The binder covered a largely hydrophobic patch of β-strands and neighbouring loops on its target, a DUF985 domain-containing protein from flowering plants (Mesangiospermae). All structures and binding effects described here came from computation, not measurement.

Target sequence: MATSLSVSPSPCSVPQISKDKVDRAVSSAIYFLLPAGEIARLHRIPCAETWHYYLGEPLTVFEVHDDGQIKITVVGPDLRQGQRPQYTVPPNVWFGAFLTCDIESFTEDGSVFVKAPGRDPAVHYSFVGVTCAPAFQFEDNELAAREDMKALAPKAEAFINYLVPS

Starting minibinder, 88 residues: DHEGRVVDINLRPLRGNLLMVEIVLRERDGAPPLAIHRFPAYVFNRDQAALLARILSDLAARAFPGARIRTTAEWRGEEVFRREHIAQ

Structure prediction before any mutation:
Amino acid sequence: MATSLSVSPSPCSVPQISKDKVDRAVSSAIYFLLPAGEIARLHRIPCAETWHYYLGEPLTVFEVHDDGQIKITVVGPDLRQGQRPQYTVPPNVWFGAFLTCDIESFTEDGSVFVKAPGRDPAVHYSFVGVTCAPAFQFEDNELAAREDMKALAPKAEAFINYLVPS
Amino acid sequence: DHEGRVVDINLRPLRGNLLMVEIVLRERDGAPPLAIHRFPAYVFNRDQAALLARILSDLAARAFPGARIRTTAEWRGEEVFRREHIAQ
């Protein structure tokens, strides 16, 4: 019984972004390969997005919430280190992702962020699944504006600079 | 072991940075499929398409020791990966 829905936003109650009666797929799923040096840019969508670890290095999902709070979740296989094999980002939360080991050190409050030296992307990567409920649509994707994010979460400036490149 | 079985892995352009991944298991070459897995995958560029193909080929070889693994990948109309081997 996986009823953690009481904590996560319900997919059924959030998918109604538009009042238009349009057929929309219940969910979408893709494989996602994130190699060293690449990022998933800070953005938001009106869907719950679940990250599913398959293999490779762990990746870090970085969130900025409307109250300015930061949330950092490491998606990966090592439960002893607090990694989560599966993690759902709520709808309409700003989020991005990077390989955890591409960053030498960072703090949970977003105040420390030190990049590691570059690494070979053919050897260092994370292979995950990404599912959205309701299904992802490109026209719903909203990329973050750097200045808006810095105003919202000023202590996380380094993360924002990294995940909203010029 | 899976001697005689064939695993075909094909990565084809779908749209933009999405590839359609198709993995087909057969009891032997030319037989009807025992299993088919089709899933879109997001990759950033040509080198990543080749890398994904290699990853899937390696995973299939681990899952089906003894099987023939045949893998191809295409990026924007160009073949970027090809491998055929017997899984150890």
């Amino acid at each position: 019984m996986a009823t953690s829905l009481s904590v996560s936003p319900s997919p059924c109650s959030v998918p109604q972004i538009s009042k238009d009666k349009v057929d929309r797929a219940v969910s979408s799923a893709i494989y996602f390969l994130l190699p060293a040096g690449e990022i998933a840019r800070l953005h938001r969508i009106p869907c719950a997005e679940t990250w599913h670890y398959y293999l490779g290095e762990p990746l870090t999902v970085f969130e900025v919430h409307d109250d300015g709070q930061i949330k950092i979740t490491v998606v990966g296989p090592d439960l002893r280190q607090g990694q989560r094999p599966q993690y759902t980002v709520p709808p309409n939360v700003w989020f991005g992702a990077f390989l955890t080991c591409d960053i030498e050190s960072f703090t949970e409050d977003g105040s420390v962020f030190v990049k590691a030296p570059g690494r070979d992307p053919a050897v260092h990567y994370s292979f995950v699944g990404v599912t959205c409920a309701p299904a992802f649509q490109f026209e719903d994707n909203e990329l973050a504006a750097r200045e808006d994010m810095k105003a919202l979460a000023p202590k996380a400036e380094a993360f924002i600079n990294y995940l909203v490149p010029s | 072991d899976h001697e005689g079985r064939v695993v075909d892995i094909n990565l084809r352009p779908l749209r933009g940075n999405l590839l359609m991944v198709e993995i087909v298991l057969r009891e032997r070459d030319g037989a009807p499929p025992l299993a088919i897995h089709r899933f879109p995958a997001y990759v950033f560029n040509r080198d990543q398409a080749a890398l994904l193909a290699r990853i899937l080929s390696d995973l299939a070889a681990r899952a089906f020791p003894g099987a023939r693994i045949r893998t191809t990948a295409e990026w924007r109309g160009e073949e970027v990966f090809r491998r055929e081997h017997i899984a150890q």

The binder's third strand paired with a target strand, its P40 and Y42 forming backbone hydrogen bonds to the stretch from Y31 to L33. In the following loop, binder F44 lay against target F32, L34, P35 and E38. The binder's first helix covered target L33, P35, L55, A122, Y125 and F127. This starting design served as the first running best.

## Design 1: Q48N

Q48N gave a large predicted gain over the start. In the binder's helix, glutamine had touched only target P35, whereas asparagine lay against both L33 and P35. Asparagine keeps the neutral amide but is one methylene shorter, which probably let it fit more closely against the target strand. This design became the running best.

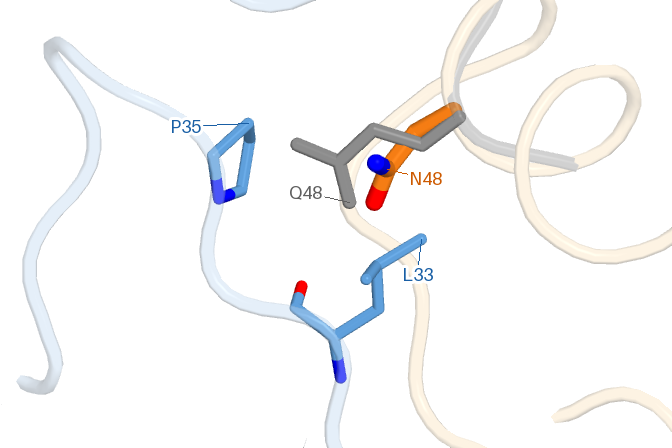
Q48N beside target L33 and P35, with the old binder laid onto the new pose, the old side chain gray, the new one orange and target residues blue. Only one of the repeated predictions is pictured each time, with dashes for its possible hydrogen bonds; some don't hold up in repeat predictions, and the text doesn't count them.

## Design 2: I55M

I55M underperformed the running best in silico and was dropped. Binder I55, in the helix, had rested on target L33, L55 and Y125. Methionine exchanged target L55 for F127, the binder shifted, and its L18 met target I30. A long, flexible side chain may have seated the helix less well than branched isoleucine.

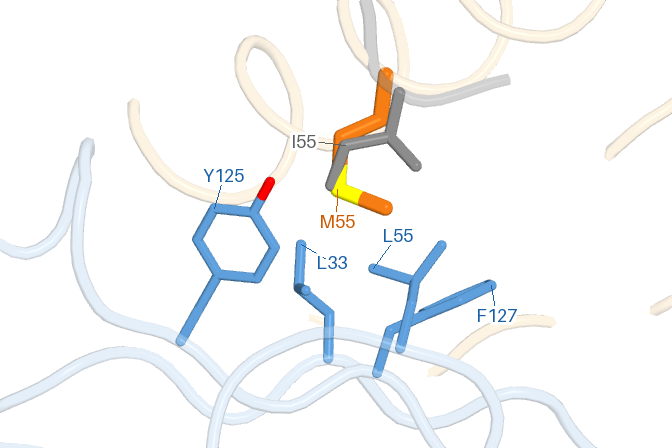
I55M among target L33, L55, Y125 and F127.

## Design 3: I55V

I55V brought a predicted loss, so isoleucine stayed. Valine, one carbon smaller, reached only target Y125. Target L33 also lost its backbone hydrogen bond to binder Y42 and its contact with binder N48. Together with the methionine result, this suggested that both the size and the shape of isoleucine mattered.

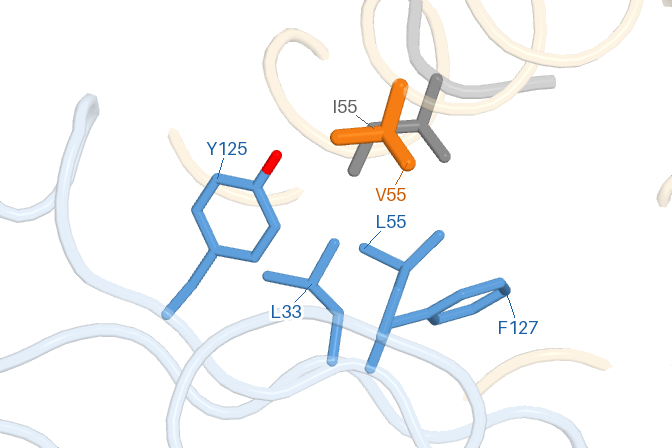
I55V with target L33, L55, Y125 and F127.

## Design 4: L59F and F64E

Predicted affinity decreased with L59F and F64E, and neither was kept. Binder L59, in the helix, had touched target L55, but phenylalanine found no stable partner. Binder loop position 64 had no lasting target contact before or after. The ring at 59 may have been too bulky, although an effect of F64E on the binder's own fold could not be excluded.

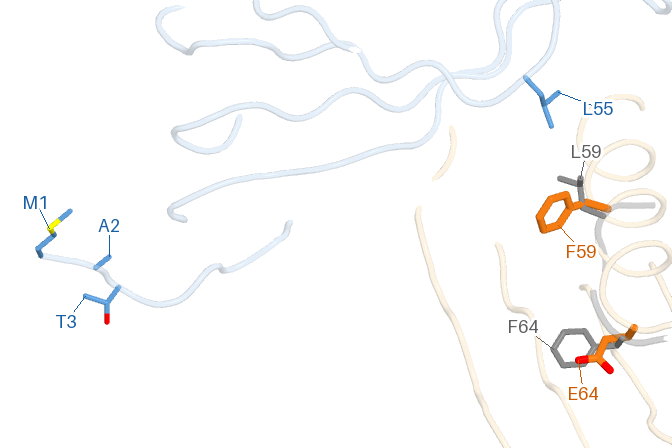
L59F and F64E, shown with target M1, A2, T3 and L55.

## Design 5: H37Y

H37Y left predicted affinity about the same and was not adopted. Neither histidine nor tyrosine engaged the target consistently from this position on the binder's third strand, which probably explained the tolerance. Binder L18 picked up a contact with target I30, without evident benefit.

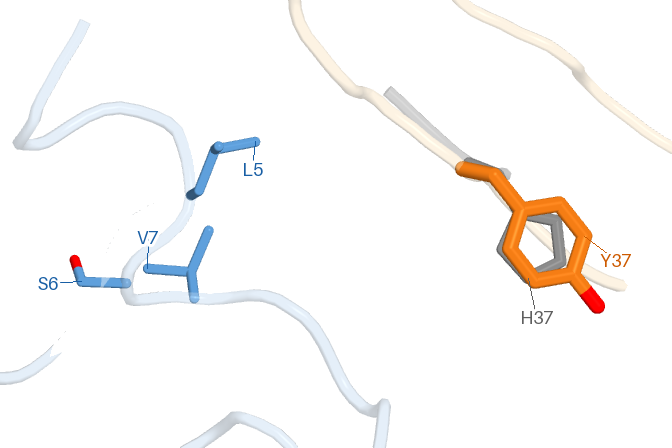
H37Y with target L5, S6 and V7.

## Design 6: Y42T

With Y42T, the design underperformed in silico, and tyrosine was retained. Threonine, in the binder's pairing strand, still touched target F32 and kept the backbone hydrogen bond to Y31, but the bond to L33 disappeared. Binder F44 lost target I39 and binder N48 lost target L33, while binder V21 gained target Y31. A side chain can influence backbone bonding, and here the aromatic ring may have held the end of the strand in place.

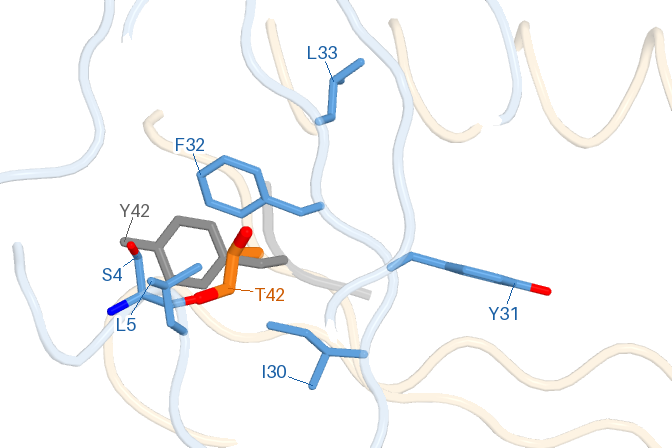
Y42T alongside target I30, Y31, F32 and L33.

## Design 7: M20D and A63S

The pair M20D and A63S made no appreciable difference in silico, and the running best stood. Neither position 20, in the binder's second strand, nor 63, in its helix, held a steady target contact in either form. Binder F44 added a contact with target L33. Away from the interface, even a new charge appeared tolerable.

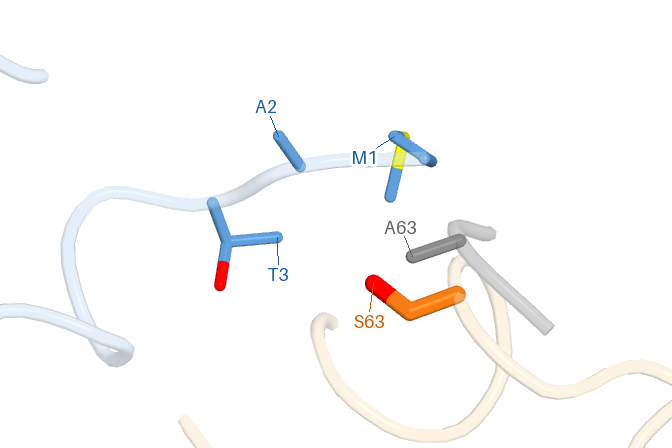
A63S with target M1, A2 and T3.

## Design 8: F44R

F44R produced a predicted loss and was set aside. The phenylalanine in the binder's loop had nestled among target F32, L34, P35, E38 and I39. Arginine instead formed a salt bridge with E38 and a hydrogen bond to the backbone of I39. The binder shifted, and its N48 bonded to target E38, while its Y42 and N48 both let go of target L33. The new polar bonds apparently could not repay the lost packing and strand pairing.

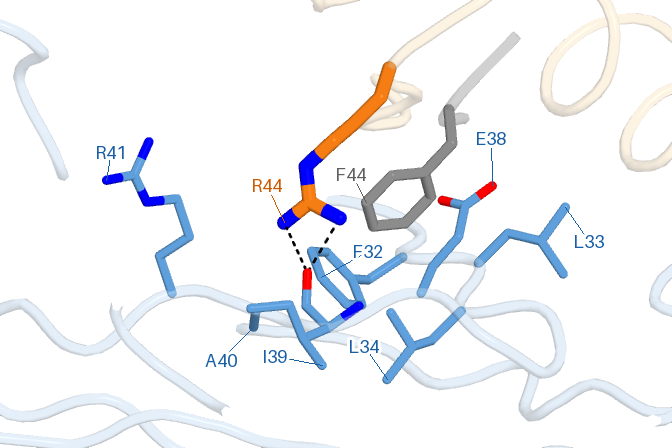
F44R with target F32, L33, L34, E38 and I39.

## Design 9: N48E

Predicted affinity decreased sharply with N48E, so asparagine remained. Glutamate still touched target P35 but lost L33, and it put a negative charge near target E38. It has the length of the original glutamine, so it probably combined that residue's poorer fit with electrostatic repulsion.

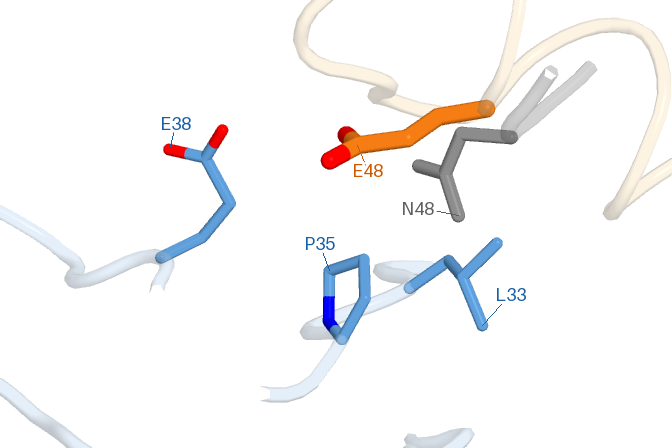
N48E near target L33, P35 and E38.

## Design 10: F39Q and L59I

Together, F39Q and L59I outperformed the running best in silico by a wide margin. On the binder's third strand, F39 had touched target Y31, and glutamine reached A29 as well. In the helix, I59 met target L55 just as leucine had. A slimmer, polar residue may have suited the strand better, but this comparison alone could not divide the credit. Both mutations joined N48 in the new running best.

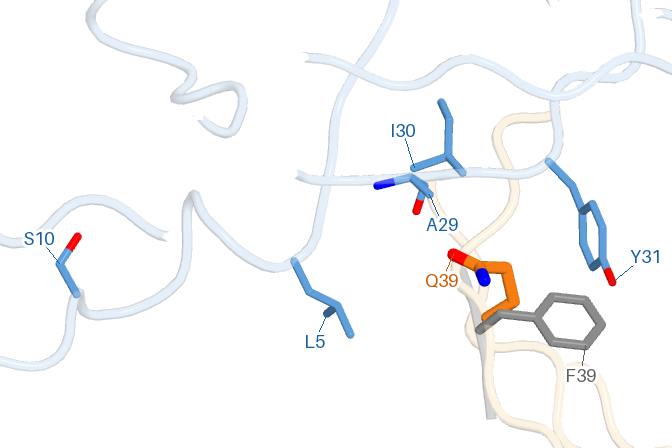
F39Q beside target A29, I30 and Y31.

## Design 11: L52I

L52I led to a predicted loss and was not carried forward. Both side chains at this binder helix position touched target L33 and F127, so the contacts did not explain the result. Isoleucine branches closer to the backbone and generally favors helices less than leucine, which may have contributed.

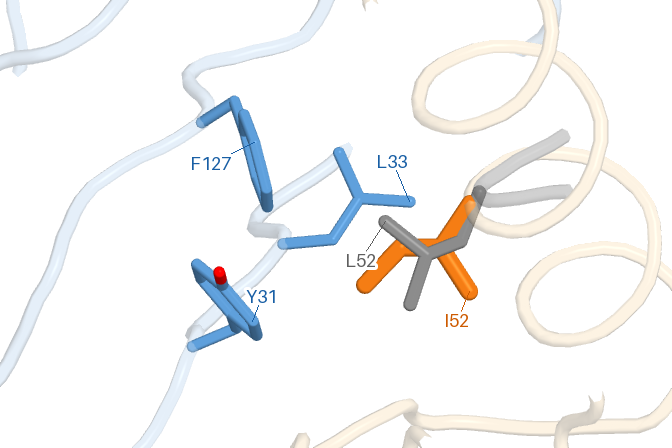
L52I with target Y31, L33 and F127.

## Design 12: F44G

F44G underperformed in silico and was discarded. Glycine has no side chain to replace the ring, and this loop position lost all steady contact with the target. Binder N45 and N48 formed hydrogen bonds to target E38, and binder L51 met target P35, but binder N48 and L52 left target L33. The ring therefore seemed to help position the neighbouring helix too.

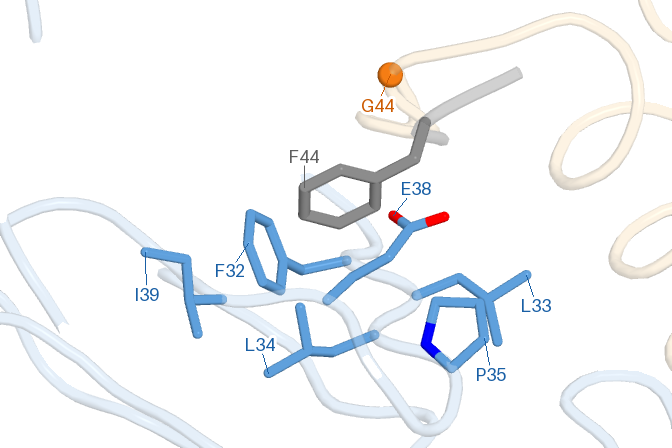
F44G with target F32, L33, L34, P35, E38 and I39.

## Design 13: F44S

A predicted loss followed F44S, leaving the running best unchanged. Serine replaced the ring's broad packing with a hydrogen bond to target E38. Binder N45 and N48 also bonded to E38, and binder Q39 to the backbone of target A29, while binder N48 and L52 again lost target L33. Surface hydrogen bonds compete with water, which may be why they failed to compensate.

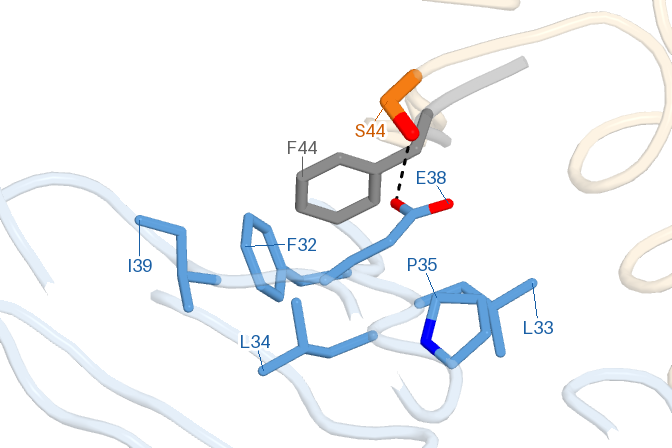
F44S amid target F32, L33, L34, P35, E38 and I39.

## Design 14: Q39S and I59L

Q39S with I59L roughly matched the running best in silico, and Q39 and I59 stayed. Serine kept target Y31 but not A29, leucine still touched target L55, and binder L52 lost target L33.

This design differed from design 1 only in having serine instead of phenylalanine at binder position 39, yet it was about level with design 10. By inference, that design's predicted gain owed more to removing the phenylalanine than to the A29 contact or to isoleucine at 59.

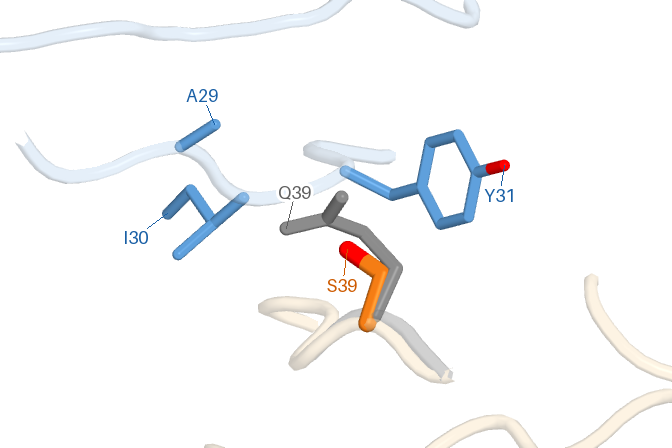
Q39S beside target A29, I30 and Y31.

## Design 15: H37M and F44W

Combining H37M and F44W caused a large predicted loss, and both were dropped. In the running best, binder H37 now formed a hydrogen bond to target Y31, which methionine replaced with simple packing. Tryptophan in the loop kept most of phenylalanine's partners, gaining target L33 and losing I39. The lost hydrogen bond, an oversized ring or both could have been responsible, as neither mutation was tried alone.

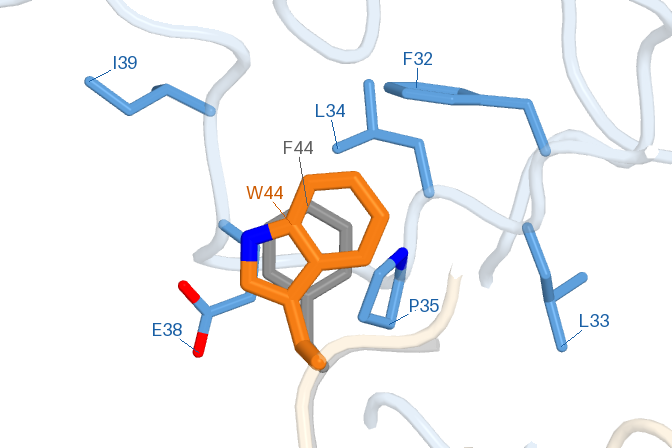
F44W among target F32, L33, L34, P35, E38 and I39.

## Design 16: R54L

Predicted affinity held about steady with R54L, which was not kept. From the binder's helix, arginine had donated a hydrogen bond to the backbone of target A122. Leucine made no lasting target contact, and binder L52 lost target L33. The bond to this target loop thus appeared to contribute little.

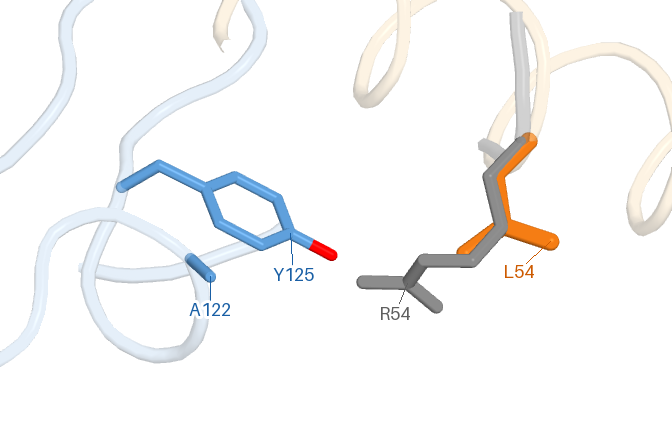
R54L with target A122 and Y125.

## Design 17: F44L

F44L underperformed the running best in silico, so phenylalanine stayed. Of the ring's target partners, leucine retained only E38. Target L33 lost its backbone bond to binder Y42 and its contacts with binder N48 and L52, although binder N45 bonded to target E38 and binder L51 reached target P35. Hydrophobicity alone seemed insufficient in this loop, where a flat aromatic ring probably fitted better.

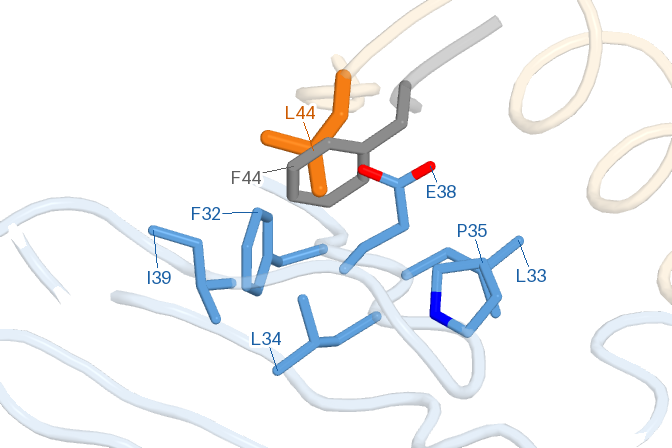
F44L with target F32, L33, L34, P35, E38 and I39.

## The best design and what the target favored

Design 10, carrying F39Q, Q48N and L59I, was the best overall and far outperformed the start in silico. Its interface was modelled with confidence and also included binder R15 and L18 against target F138, and binder L56 against target F127.

Final sequence: DHEGRVVDINLRPLRGNLLMVEIVLRERDGAPPLAIHRQPAYVFNRDNAALLARILSDIAARAFPGARIRTTAEWRGEEVFRREHIAQ

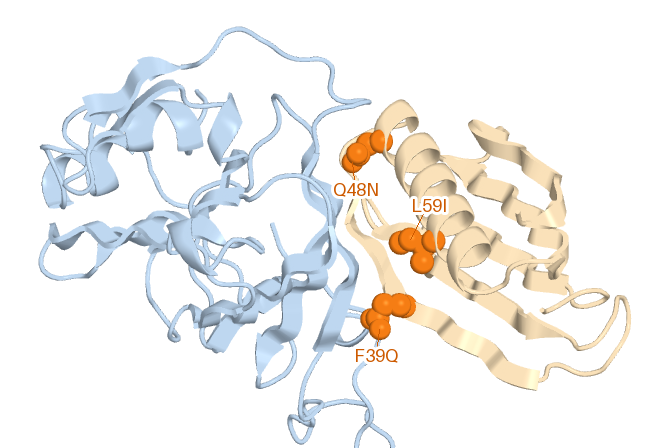
The whole final complex, with the target pale blue, the binder pale orange and the side chains that differ from the start as orange spheres.

The predictions favored a binder that paired its strand with target Y31 to L33 and supported that pairing with well-fitted side chains. Tyrosine was preferred to threonine at binder position 42. At 44, phenylalanine did better against the target surface from F32 to I39 than arginine, glycine, serine or leucine. Along the binder's helix, the predictions favored short, neutral asparagine at 48, leucine at 52 and isoleucine at 55, all converging on target L33.

At binder position 39, polar glutamine or serine appeared preferable to phenylalanine, and 59 accommodated leucine or isoleucine against target L55. Binder positions 20, 54 and 63 tolerated the changes tried.

The predictions argued against placing a negative charge at binder position 48 near target E38, reshaping the hydrophobic side chains at 52 and 55, or trading the ring at 44 for polar bonds. Larger aromatics at binder positions 44 and 59 were also suspect, though each was tried only alongside another mutation.